# An antibody Fv against an IrrE N-terminal-like domain

An aspartate sits next to a cysteine in a loop of the target, an IrrE N-terminal-like domain-containing protein. Around it, the site extends across short strands to helices bearing both charged and hydrophobic side chains.

Target sequence: MDATTMPLANINKIKHDFPDLNFEKGETFSWDPNSRTIYYEKLSSKQDLAQLLHEIAHAKLDHKNYQRDIQLIDIERSAWEYAINDLAPKYSLKLKMDDSAIQEFLDSYRDWLHKRSLCPQCDAVGLQKDNATYRCLSCSTEWRVNQAKSCQLKRYQIK

Starting Fv: VH: EVKLVESGGGLVKPGGSLKLSCAASGFTFSDYSMSWVRQTADKRLEWVASISRKGGTHYSGSVKGRFTISRDIARNILYLQMSSLRSEDTAMYYCARLSPGGPDNAHWGQGTLVTVSS VL: DVVVTQTPLSLPVSLGDQASISCRSSEVLDLPLYRTYFEWYLQKPGQSPKLLIYKARKRAPGVPDRFSGSGSGTDFTLKISRVEAEDLGVYYCFDSLRVPYKFGGGTKLEIK

Predicted complex (target, then binder):
């Protein structure tokens, strides 16, 4: 994505194009499923527009809270697929799933999920058995994890 | 500079035993998972065993129960104790820092040859 | 057990050709990591294997940009846009999702 190019649309045009969606200015681009509100910041680049379209995709797909960590990466990937195929062409924006910026975005979720899934006993990968509990595929150790992606990861061995 | 140097290979009869060593330098040995990977004459690669940073061990099904991976953190040495050797264990054995998913990067030694023959 | 199927086993080329190598993993576990934990190695004659691509698409340090990796899930591809003489050797893919780890069977890239 070429950050030196002026954005193809301003926020007022985007609000006009999606009159059934709620937009509020915030500190980041985000989607809040509880208030059904898209938060946006200043559109300064093609990457900013791409990120806003990603959040609009969450709204269009009616994405909600998730129960298991793997659902989060599927939710985020699906929002990029929708933004790429259904939204970006309307703004003459060419995006591909293999774009480095999009894959770096997805990699932040993959790295977070990977760290949560590592067994504190043997470092093998585990599977999530419920909302906050993992079990090791190799040694059957179980552990809890904290929920927030924005917080330092903490793992609490149960067994 | 990361360096991995294998030793201890040689000719051994079926049913015999052999202990491989890998001297590691250029990195903090205890911060990484370490592995043995072997390559047969047909150039196929097979992961053999790994030991995690915390000492957890994992083995391929073909060697489980016959081989033991271990390490000496103080001396930066990785070991592979091989027992009940078979002709199909004949291969070049590599010491490797595989580091899946990271740019801190796969490094392989030059290998040590193990030949299992009557 | 996980099986990694690599095709083709032999790939004869002329210098300057595009080359493409494919791998498929039989891994079916619903793991958040399996989408990209896949690597590509090149072993040149007389050398140990060297990492080319990690996390399916990221080039290792020093790897030329004519090498590109793609794919997610179970299907992965390595492409060389213009083959050079230094690219000849055997290519291996590697499913690094979880132990036990599995290599593909190898693809020998050689001159026609």
């Amino acid at each position: 994505m070429d950050a030196t190019t002026m954005p193809l649309a301003n926020i007022n045009k985007i609000k006009h194009d999606f009159p059934d969606l709620n937009f509020e200015k915030g500190e980041t681009f985000s989607w809040d499923p509880n208030s059904r509100t898209i938060y946006y910041e200043k559109l300064s680049s093609k990457q900013d527009l791409a990120q806003l379209l990603h959040e609009i995709a969450h709204a269009k797909l009616d994405h909600k809270n998730y129960q298991r960590d793997i659902q989060l990466i599927d939710i985020e990937r699906s929002a990029w697929e929708y933004a790429i195929n259904d939204l970006a062409p309307k703004y003459s924006l060419k995006l591909k799933m293999d774009d480095s910026a999009i894959q770096e975005f997805l990699d932040s979720y993959r790295d977070w999920l990977h760290k949560r899934s590592l067994c504190p006993q043997c470092d093998a990968v585990g599977l999530q058995k419920d909302n906050a509990t993992y079990r090791c595929l190799s040694c059957s150790t179980e552990w809890r994890v904290n929920q927030a992606k924005s917080c330092q990861l903490k793992r609490y061995q149960i067994k | 500079e990361v360096k991995l140097v294998e030793s201890g290979g040689g000719l051994v009869k079926p049913g015999g035993s052999l202990k491989l060593s890998c001297a590691a330098s250029g990195f903090t040995f205890s911060d990484y998972s370490m592995s043995w990977v072997r390559q047969t004459a047909d150039k196929r690669l097979e992961w053999v065993a790994s030991i995690s940073r915390k000492g957890g061990t994992h083995y391929s099904g073909s060697v489980k129960g016959r081989f033991t991976i271990s390490r000496d953190i103080a001396r930066n040495i990785l070991y592979l104790q091989m027992s009940s050797l078979r002709s199909e264990d004949t291969a070049m054995y590599y010491c490797a820092r595989l580091s899946p998913g990271g740019p801190d990067n796969a490094h392989w030694g030059q290998g040590t040859l193990v030949t299992v023959s009557s | 057990d996980v099986v990694v199927t690599q095709t083709p086993l032999s790939l004869p080329v002329s210098l300057g050709d595009q080359a493409s190598i494919s791998c498929r993993s039989s891994e079916v576990l619903d793991l958040p990591l399996y989408r990209t934990y896949f690597e590509w190695y090149l072993q040149k004659p007389g050398q140990s294997p060297k990492l080319l691509i990690y996390k399916a698409r990221k080039r290792a340090p020093g790897v030329p940009d004519r090498f590109s990796g793609s794919g997610s899930g179970t299907d992965f591809t390595l492409k060389i846009s213009r083959v050079e003489a230094e690219d000849l050797g055997v290519y291996y893919c590697f499913d690094s999702l979880r132990v036990p780890y599995k290599f593909g069977g190898g693809t020998k890239l050689e001159i026609k």

Binder residues are marked VH or VL and numbered sequentially along each chain, rather than by an antibody scheme. Unmarked residues belong to the target. Every structure and binding outcome here is a computed prediction, with no affinity measurement behind it.

At the start, VH R53 forms a salt bridge with that aspartate, D123, while CDR-L1 lies against I70, H114 and L127. Each variant is built from, and compared with, the best design so far, called the working design.

## 1. CDR-L1

With VL L29->V and VL R35->F, predicted binding is greatly improved. Neither new side chain makes a steady contact, so the cause is unclear. Elsewhere, VH R53 adds a backbone hydrogen bond to D123 and VH P100 meets V125, while VL T36 loosens from R110. Both replacements enter the working design.

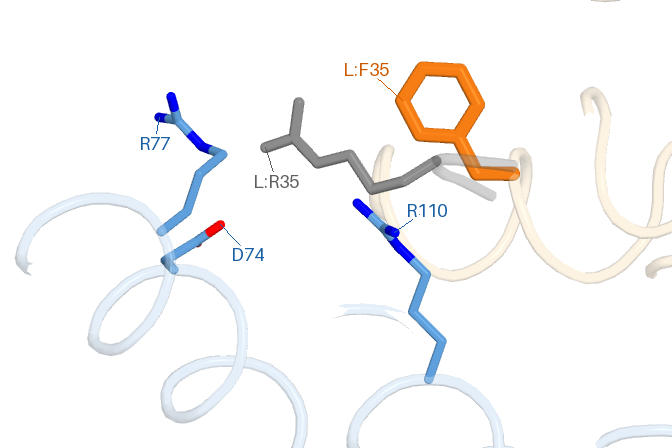
VL R35->F near target D74, R77 and R110, with the old side chain gray, the new one orange and target residues blue. Dashes in these pictures mark polar contacts in a single prediction; the text goes by what most predictions agree on, which may be fewer bonds.

## 2. CDR-H1, CDR-L1 and CDR-L3

Combining VH S33->D, VL L33->I and VL S96->N greatly reduces predicted binding. The new aspartate puts negative charge beside D123, plausibly repelling it, and VH R53 loses its backbone hydrogen bond there. VL I33 gives up the leucine's contacts with I70 and L127, and VL N96 lacks the serine's faint touch on V125. None is kept.

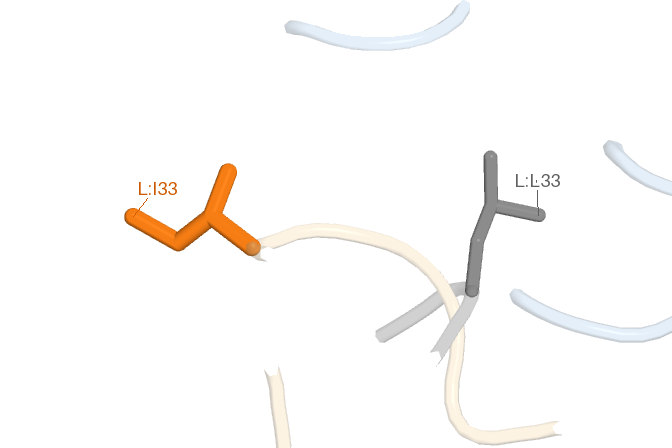
VL L33->I, with the old binder laid onto the new pose and no target residue close enough to draw.

## 3. CDR-H2 and CDR-L2

After VH R53->W and VL K58->I, predicted binding is sharply reduced, and no reliable pose emerges. The arginine paired with D123 and the lysine with D107. Neutral side chains cannot form these salt bridges, a likely cost, although the two losses cannot be separated. The working design stands.

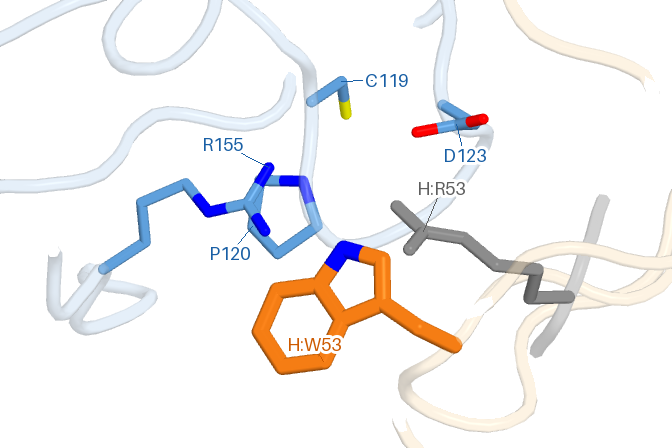
VH R53->W beside target C119, P120, D123 and R155.

## 4. CDR-L1 and CDR-L3

VL Y37->E with VL R98->K leaves predicted binding much reduced and the Fv's placement uncertain. The tyrosine hydrogen-bonded to H114 and lay against both H114 and V125, and a charged glutamate is probably a poor substitute for that ring. The lysine keeps the arginine's charge, but its fit against L137 is unknown. Both are discarded.

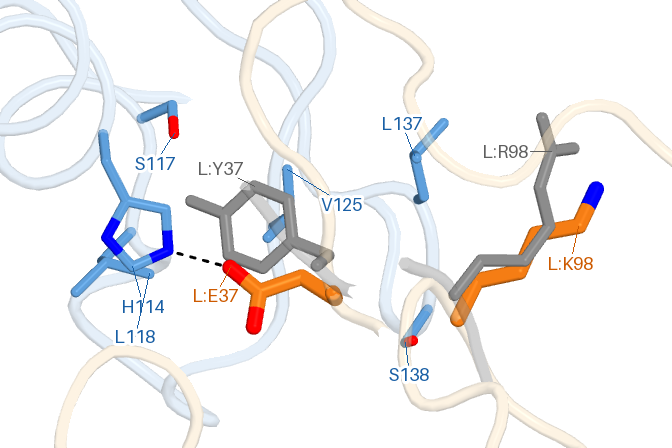
VL Y37->E and VL R98->K with target H114, V125 and L137.

## 5. CDR-L1, CDR-L2 and CDR-L3

For VL T36->N, VL R57->T and VL R98->H, predicted binding is strongly reduced. None of the new residues holds a steady contact. The threonine only brushed R110 and H114, but VL R57 hydrogen-bonded to Q103 and VL R98 rested on L137, so shorter side chains may fail to reach. Contacts with S138 also disappear, and the variant is dropped.

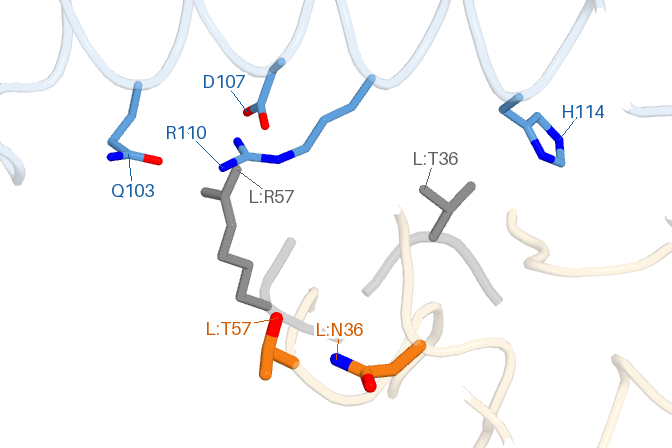
VL R57->T and VL T36->N near target Q103, D107, R110 and H114.

## 6. CDR-H1 and CDR-L1

VH S33->T and VL V29->L together leave predicted binding essentially unchanged. Threonine hydrogen-bonds to D123, which serine only grazed, while VL position 29 has no steady contact either way. An extra hydrogen bond need not bring a net gain, perhaps because it displaces one to water. The working design keeps serine and valine.

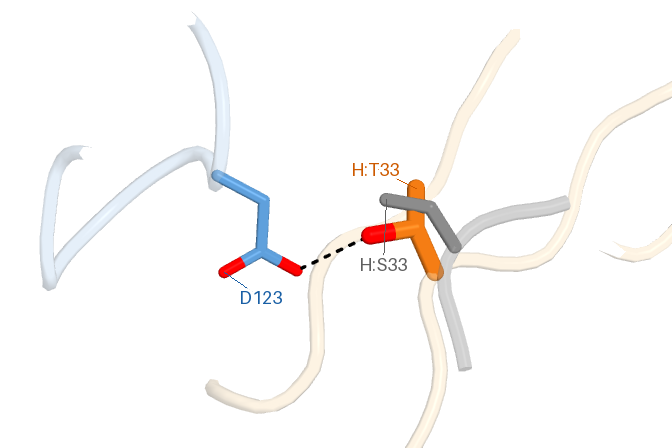
VH S33->T beside target D123.

## 7. CDR-H2, CDR-H3 and CDR-L3

With VH R53->L, VH P100->A and VL L97->V, predicted binding is greatly reduced, and the complex cannot be modelled with confidence. Leucine cannot supply the salt bridge to D123. The other replacements shrink side chains that covered V125 and, for VL L97, also L137. Any of these could contribute, and none carries forward.

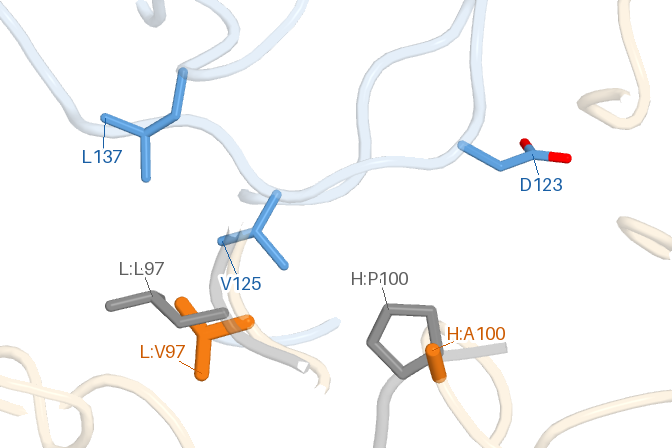
VL L97->V and VH P100->A near target D123, V125 and L137, with the variant laid onto the earlier pose.

## 8. CDR-L2 and CDR-L3

The pair VL R57->Y and VL V99->Q reduces predicted binding. Glutamine preserves the backbone hydrogen bond to S138 and also reaches A124, but tyrosine loses the arginine's bond to Q103. That loss may matter, as may VH H58 leaving S138 and VL L33 leaving I70. Neither replacement is retained.

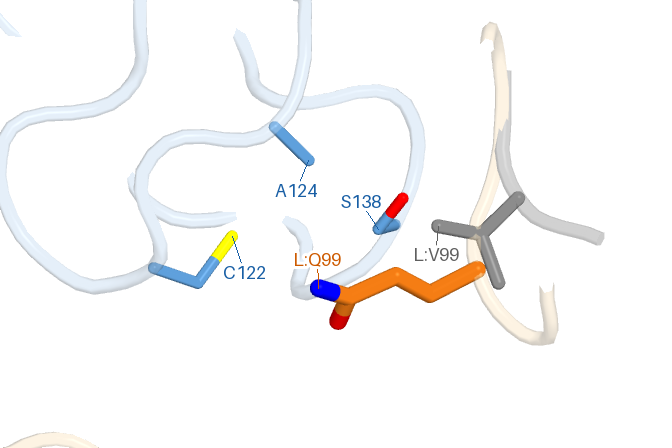
VL V99->Q with target C122, A124 and S138.

## 9. CDR-L1

When VL L33->P joins VL Y37->L, predicted binding is heavily reduced, with no dependable pose. VL L33 touched I70 and L127, and proline may distort its loop. Leucine at VL position 37 remains hydrophobic but cannot offer the tyrosine's hydrogen bond to H114. The working design stays as it is.

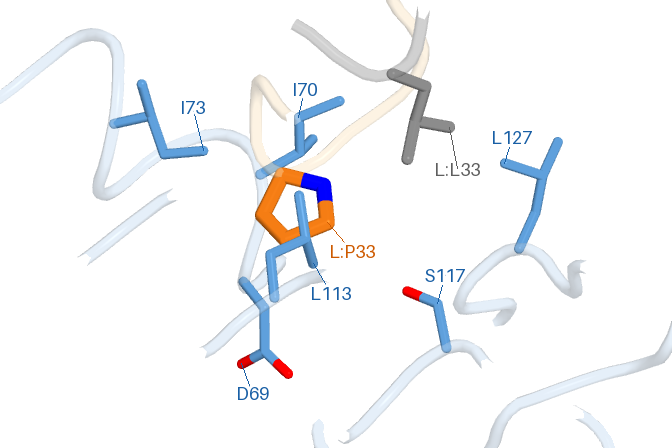
VL L33->P near target I70, I73, L113 and L127, with the variant laid onto the earlier pose.

## 10. CDR-H2 and CDR-L1

VH G56->K plus VL Y37->N gives greatly reduced predicted binding. Lysine reaches C122, where glycine merely skimmed Q121. Asparagine, however, hardly reaches H114 or V125 and loses the hydrogen bond. The tyrosine's length and flat ring seem to suit this gap, though it is never replaced alone. Both replacements are set aside.

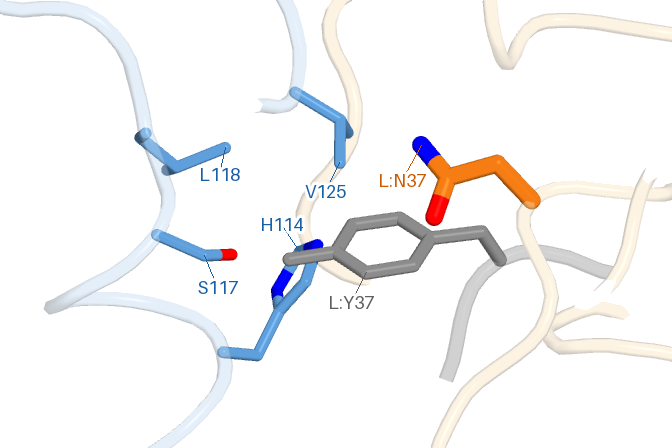
VL Y37->N with target H114, S117, L118 and V125.

## 11. CDR-L1 and CDR-L2

With VL L33->F, VL F35->I and VL K58->R, predicted binding is improved. VL F33 lacks the leucine's contacts with I70 and L127, but VL I35 settles against R110, L113 and H114, where the phenylalanine had no steady contact. Arginine's broad charged group bridges both D107 and D111, whereas lysine paired only with D107. Either gain could help, and all three replacements join the working design.

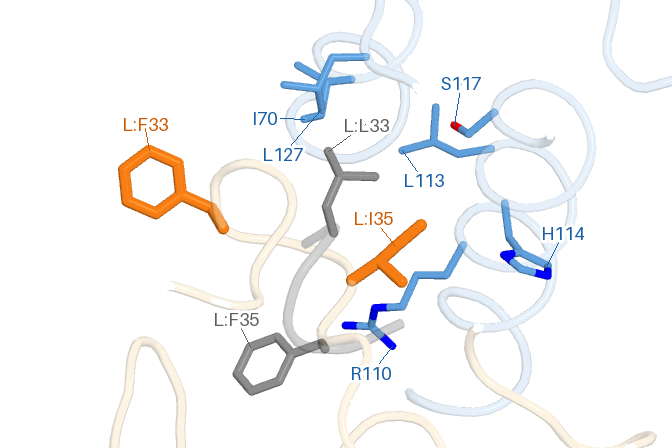
VL F35->I and VL L33->F with target I70, R110, L113, H114 and L127.

## 12. CDR-H2 and CDR-L1

Following VH G56->A and VL I35->R, predicted binding is improved. The alanine's methyl group meets C122. VL R35, the starting residue restored, makes no steady contact, and VL F33 takes over the isoleucine's place against R110, L113 and H114. The loop thus appears able to cover this helix from either position. This variant becomes the working design.

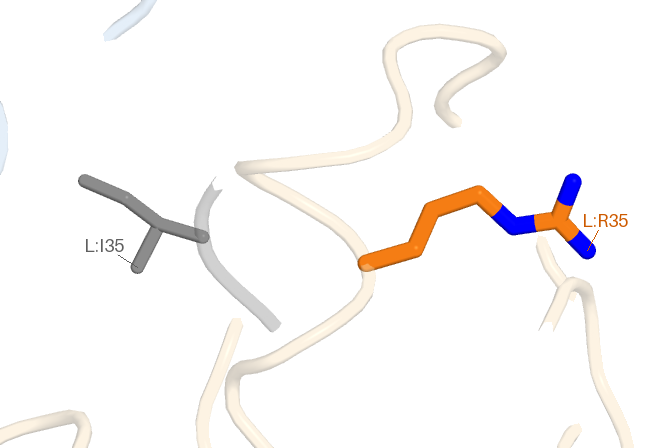
VL I35->R, with the old binder laid onto the new pose and no target residue near enough to show.

## 13. CDR-H3, CDR-L1 and CDR-L2

Making VH P100->I, VL Y34->G and VL R58->K reduces predicted binding substantially. The tyrosine lay among I70, V125 and L127 and hydrogen-bonded to S117, all of which glycine forfeits. Isoleucine loses the proline's close fit on A124 and V125, and lysine keeps the bridge to D107 but not D111. The losses probably add up, and nothing is kept.

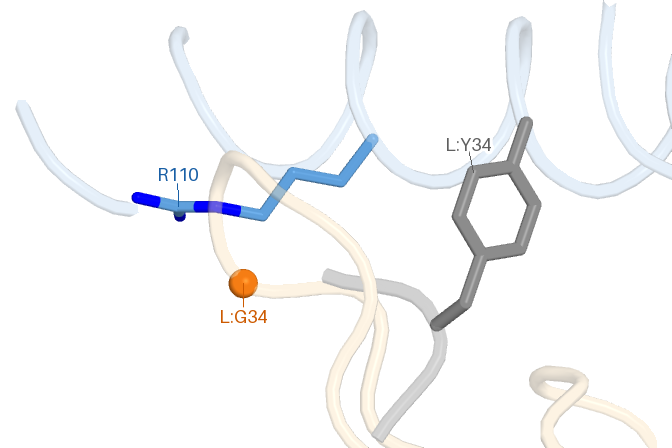
VL Y34->G near target R110, with the old binder laid onto the new pose.

## 14. CDR-L1 and CDR-L3

For VL Y34->V with VL L97->I, predicted binding is much reduced and the pose is unreliable. Valine lacks the tyrosine's reach and its hydroxyl for S117. Isoleucine branches nearer the backbone than leucine and may fit V125 and L137 less well. The working design holds.

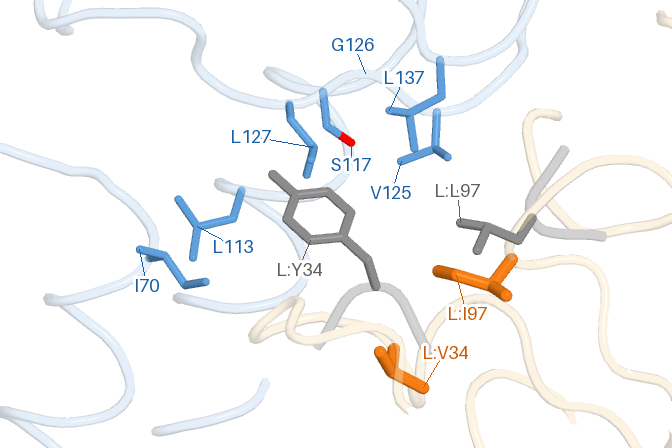
VL Y34->V and VL L97->I with target I70, S117, V125, L127 and L137.

## 15. CDR-L1 and CDR-L2

VL V29->S and VL R57->F greatly reduce predicted binding, leaving no trustworthy pose. In the working design, VL V29 now touches L127, and VL R57 pairs with D107 despite the like charge of nearby R110. A polar serine and an uncharged ring seem ill suited to these respective roles. Neither is adopted.

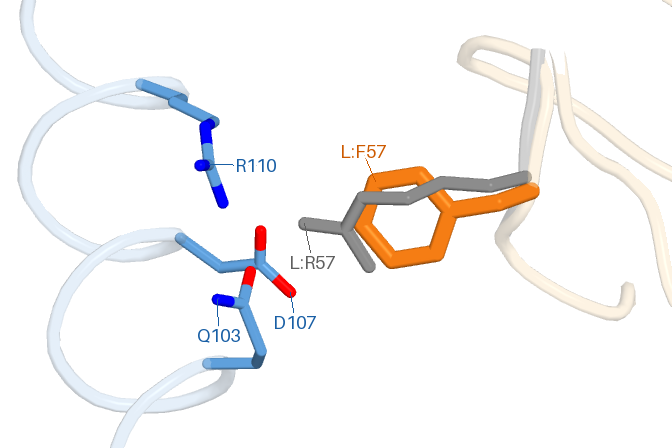
VL R57->F near target Q103, D107 and R110, with the variant laid onto the earlier pose.

## 16. CDR-L1 and CDR-L3

With VL Y34->N, VL Y37->R and VL L97->F, predicted binding is sharply reduced, and the docking is doubtful. The rings that met V125 and hydrogen-bonded to S117 and H114 give way to polar or charged groups. Phenylalanine may also crowd the leucine's space by V125 and L137. None is carried forward.

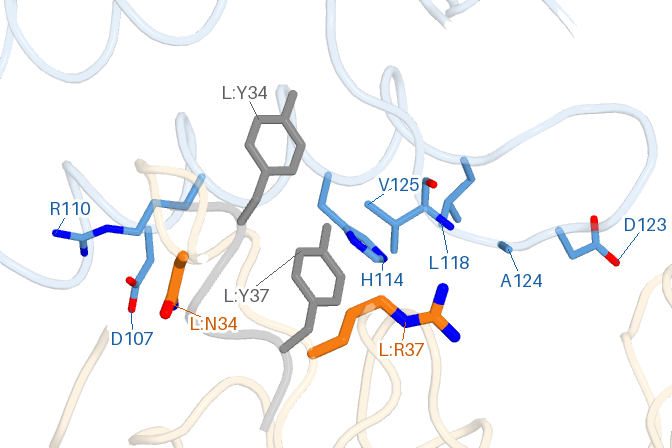
VL Y34->N and VL Y37->R near target H114, L118 and V125, with the variant laid onto the earlier pose.

## What the target favors

Variant 12 is the best overall, differing from the start by VH G56->A, VL L29->V, VL L33->F and VL K58->R. Its predicted binding is greatly improved over the start, and its modelled interface is moderately confident.

Final Fv: VH: EVKLVESGGGLVKPGGSLKLSCAASGFTFSDYSMSWVRQTADKRLEWVASISRKGATHYSGSVKGRFTISRDIARNILYLQMSSLRSEDTAMYYCARLSPGGPDNAHWGQGTLVTVSS VL: DVVVTQTPLSLPVSLGDQASISCRSSEVVDLPFYRTYFEWYLQKPGQSPKLLIYKARRRAPGVPDRFSGSGSGTDFTLKISRVEAEDLGVYYCFDSLRVPYKFGGGTKLEIK

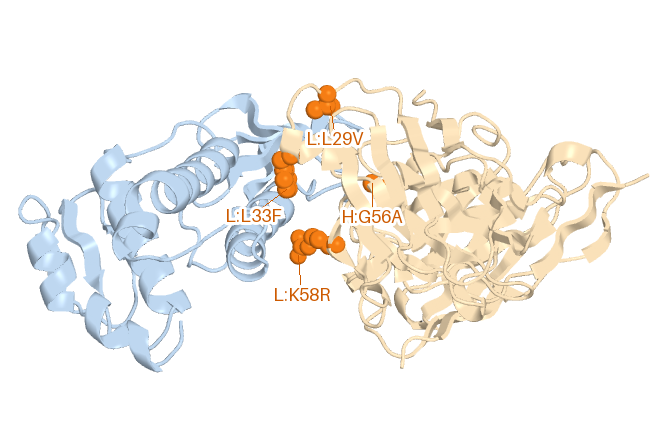
The final complex, with the target pale blue, the binder pale orange and side chains that differ from the start shown as orange spheres.

Because replacements come in groups, preferences at single positions remain inferences. The predictions favor positive charge opposite the target's aspartates: VH R53 at D123, VL R57 at D107, and VL R58 across D107 and D111.

On the hydrophobic surface, they favor tyrosines at VL 34 and VL 37, which cover V125 while hydrogen-bonding to S117 and H114, respectively. VL F33 adds a ring against I70, I73 and the helix bearing L113. Compact nonpolar residues complete the fit, with VH P100 at A124 and V125, VL L97 at V125 and L137, VL V29 at L127, and VH A56 at C122. VL R98 rests on L137, and the VL V99 backbone bonds to S138.

The predictions argue against placing negative charge beside D123, neutralizing the salt-bridging residues, replacing either tyrosine, or reshaping the side chains that cover V125.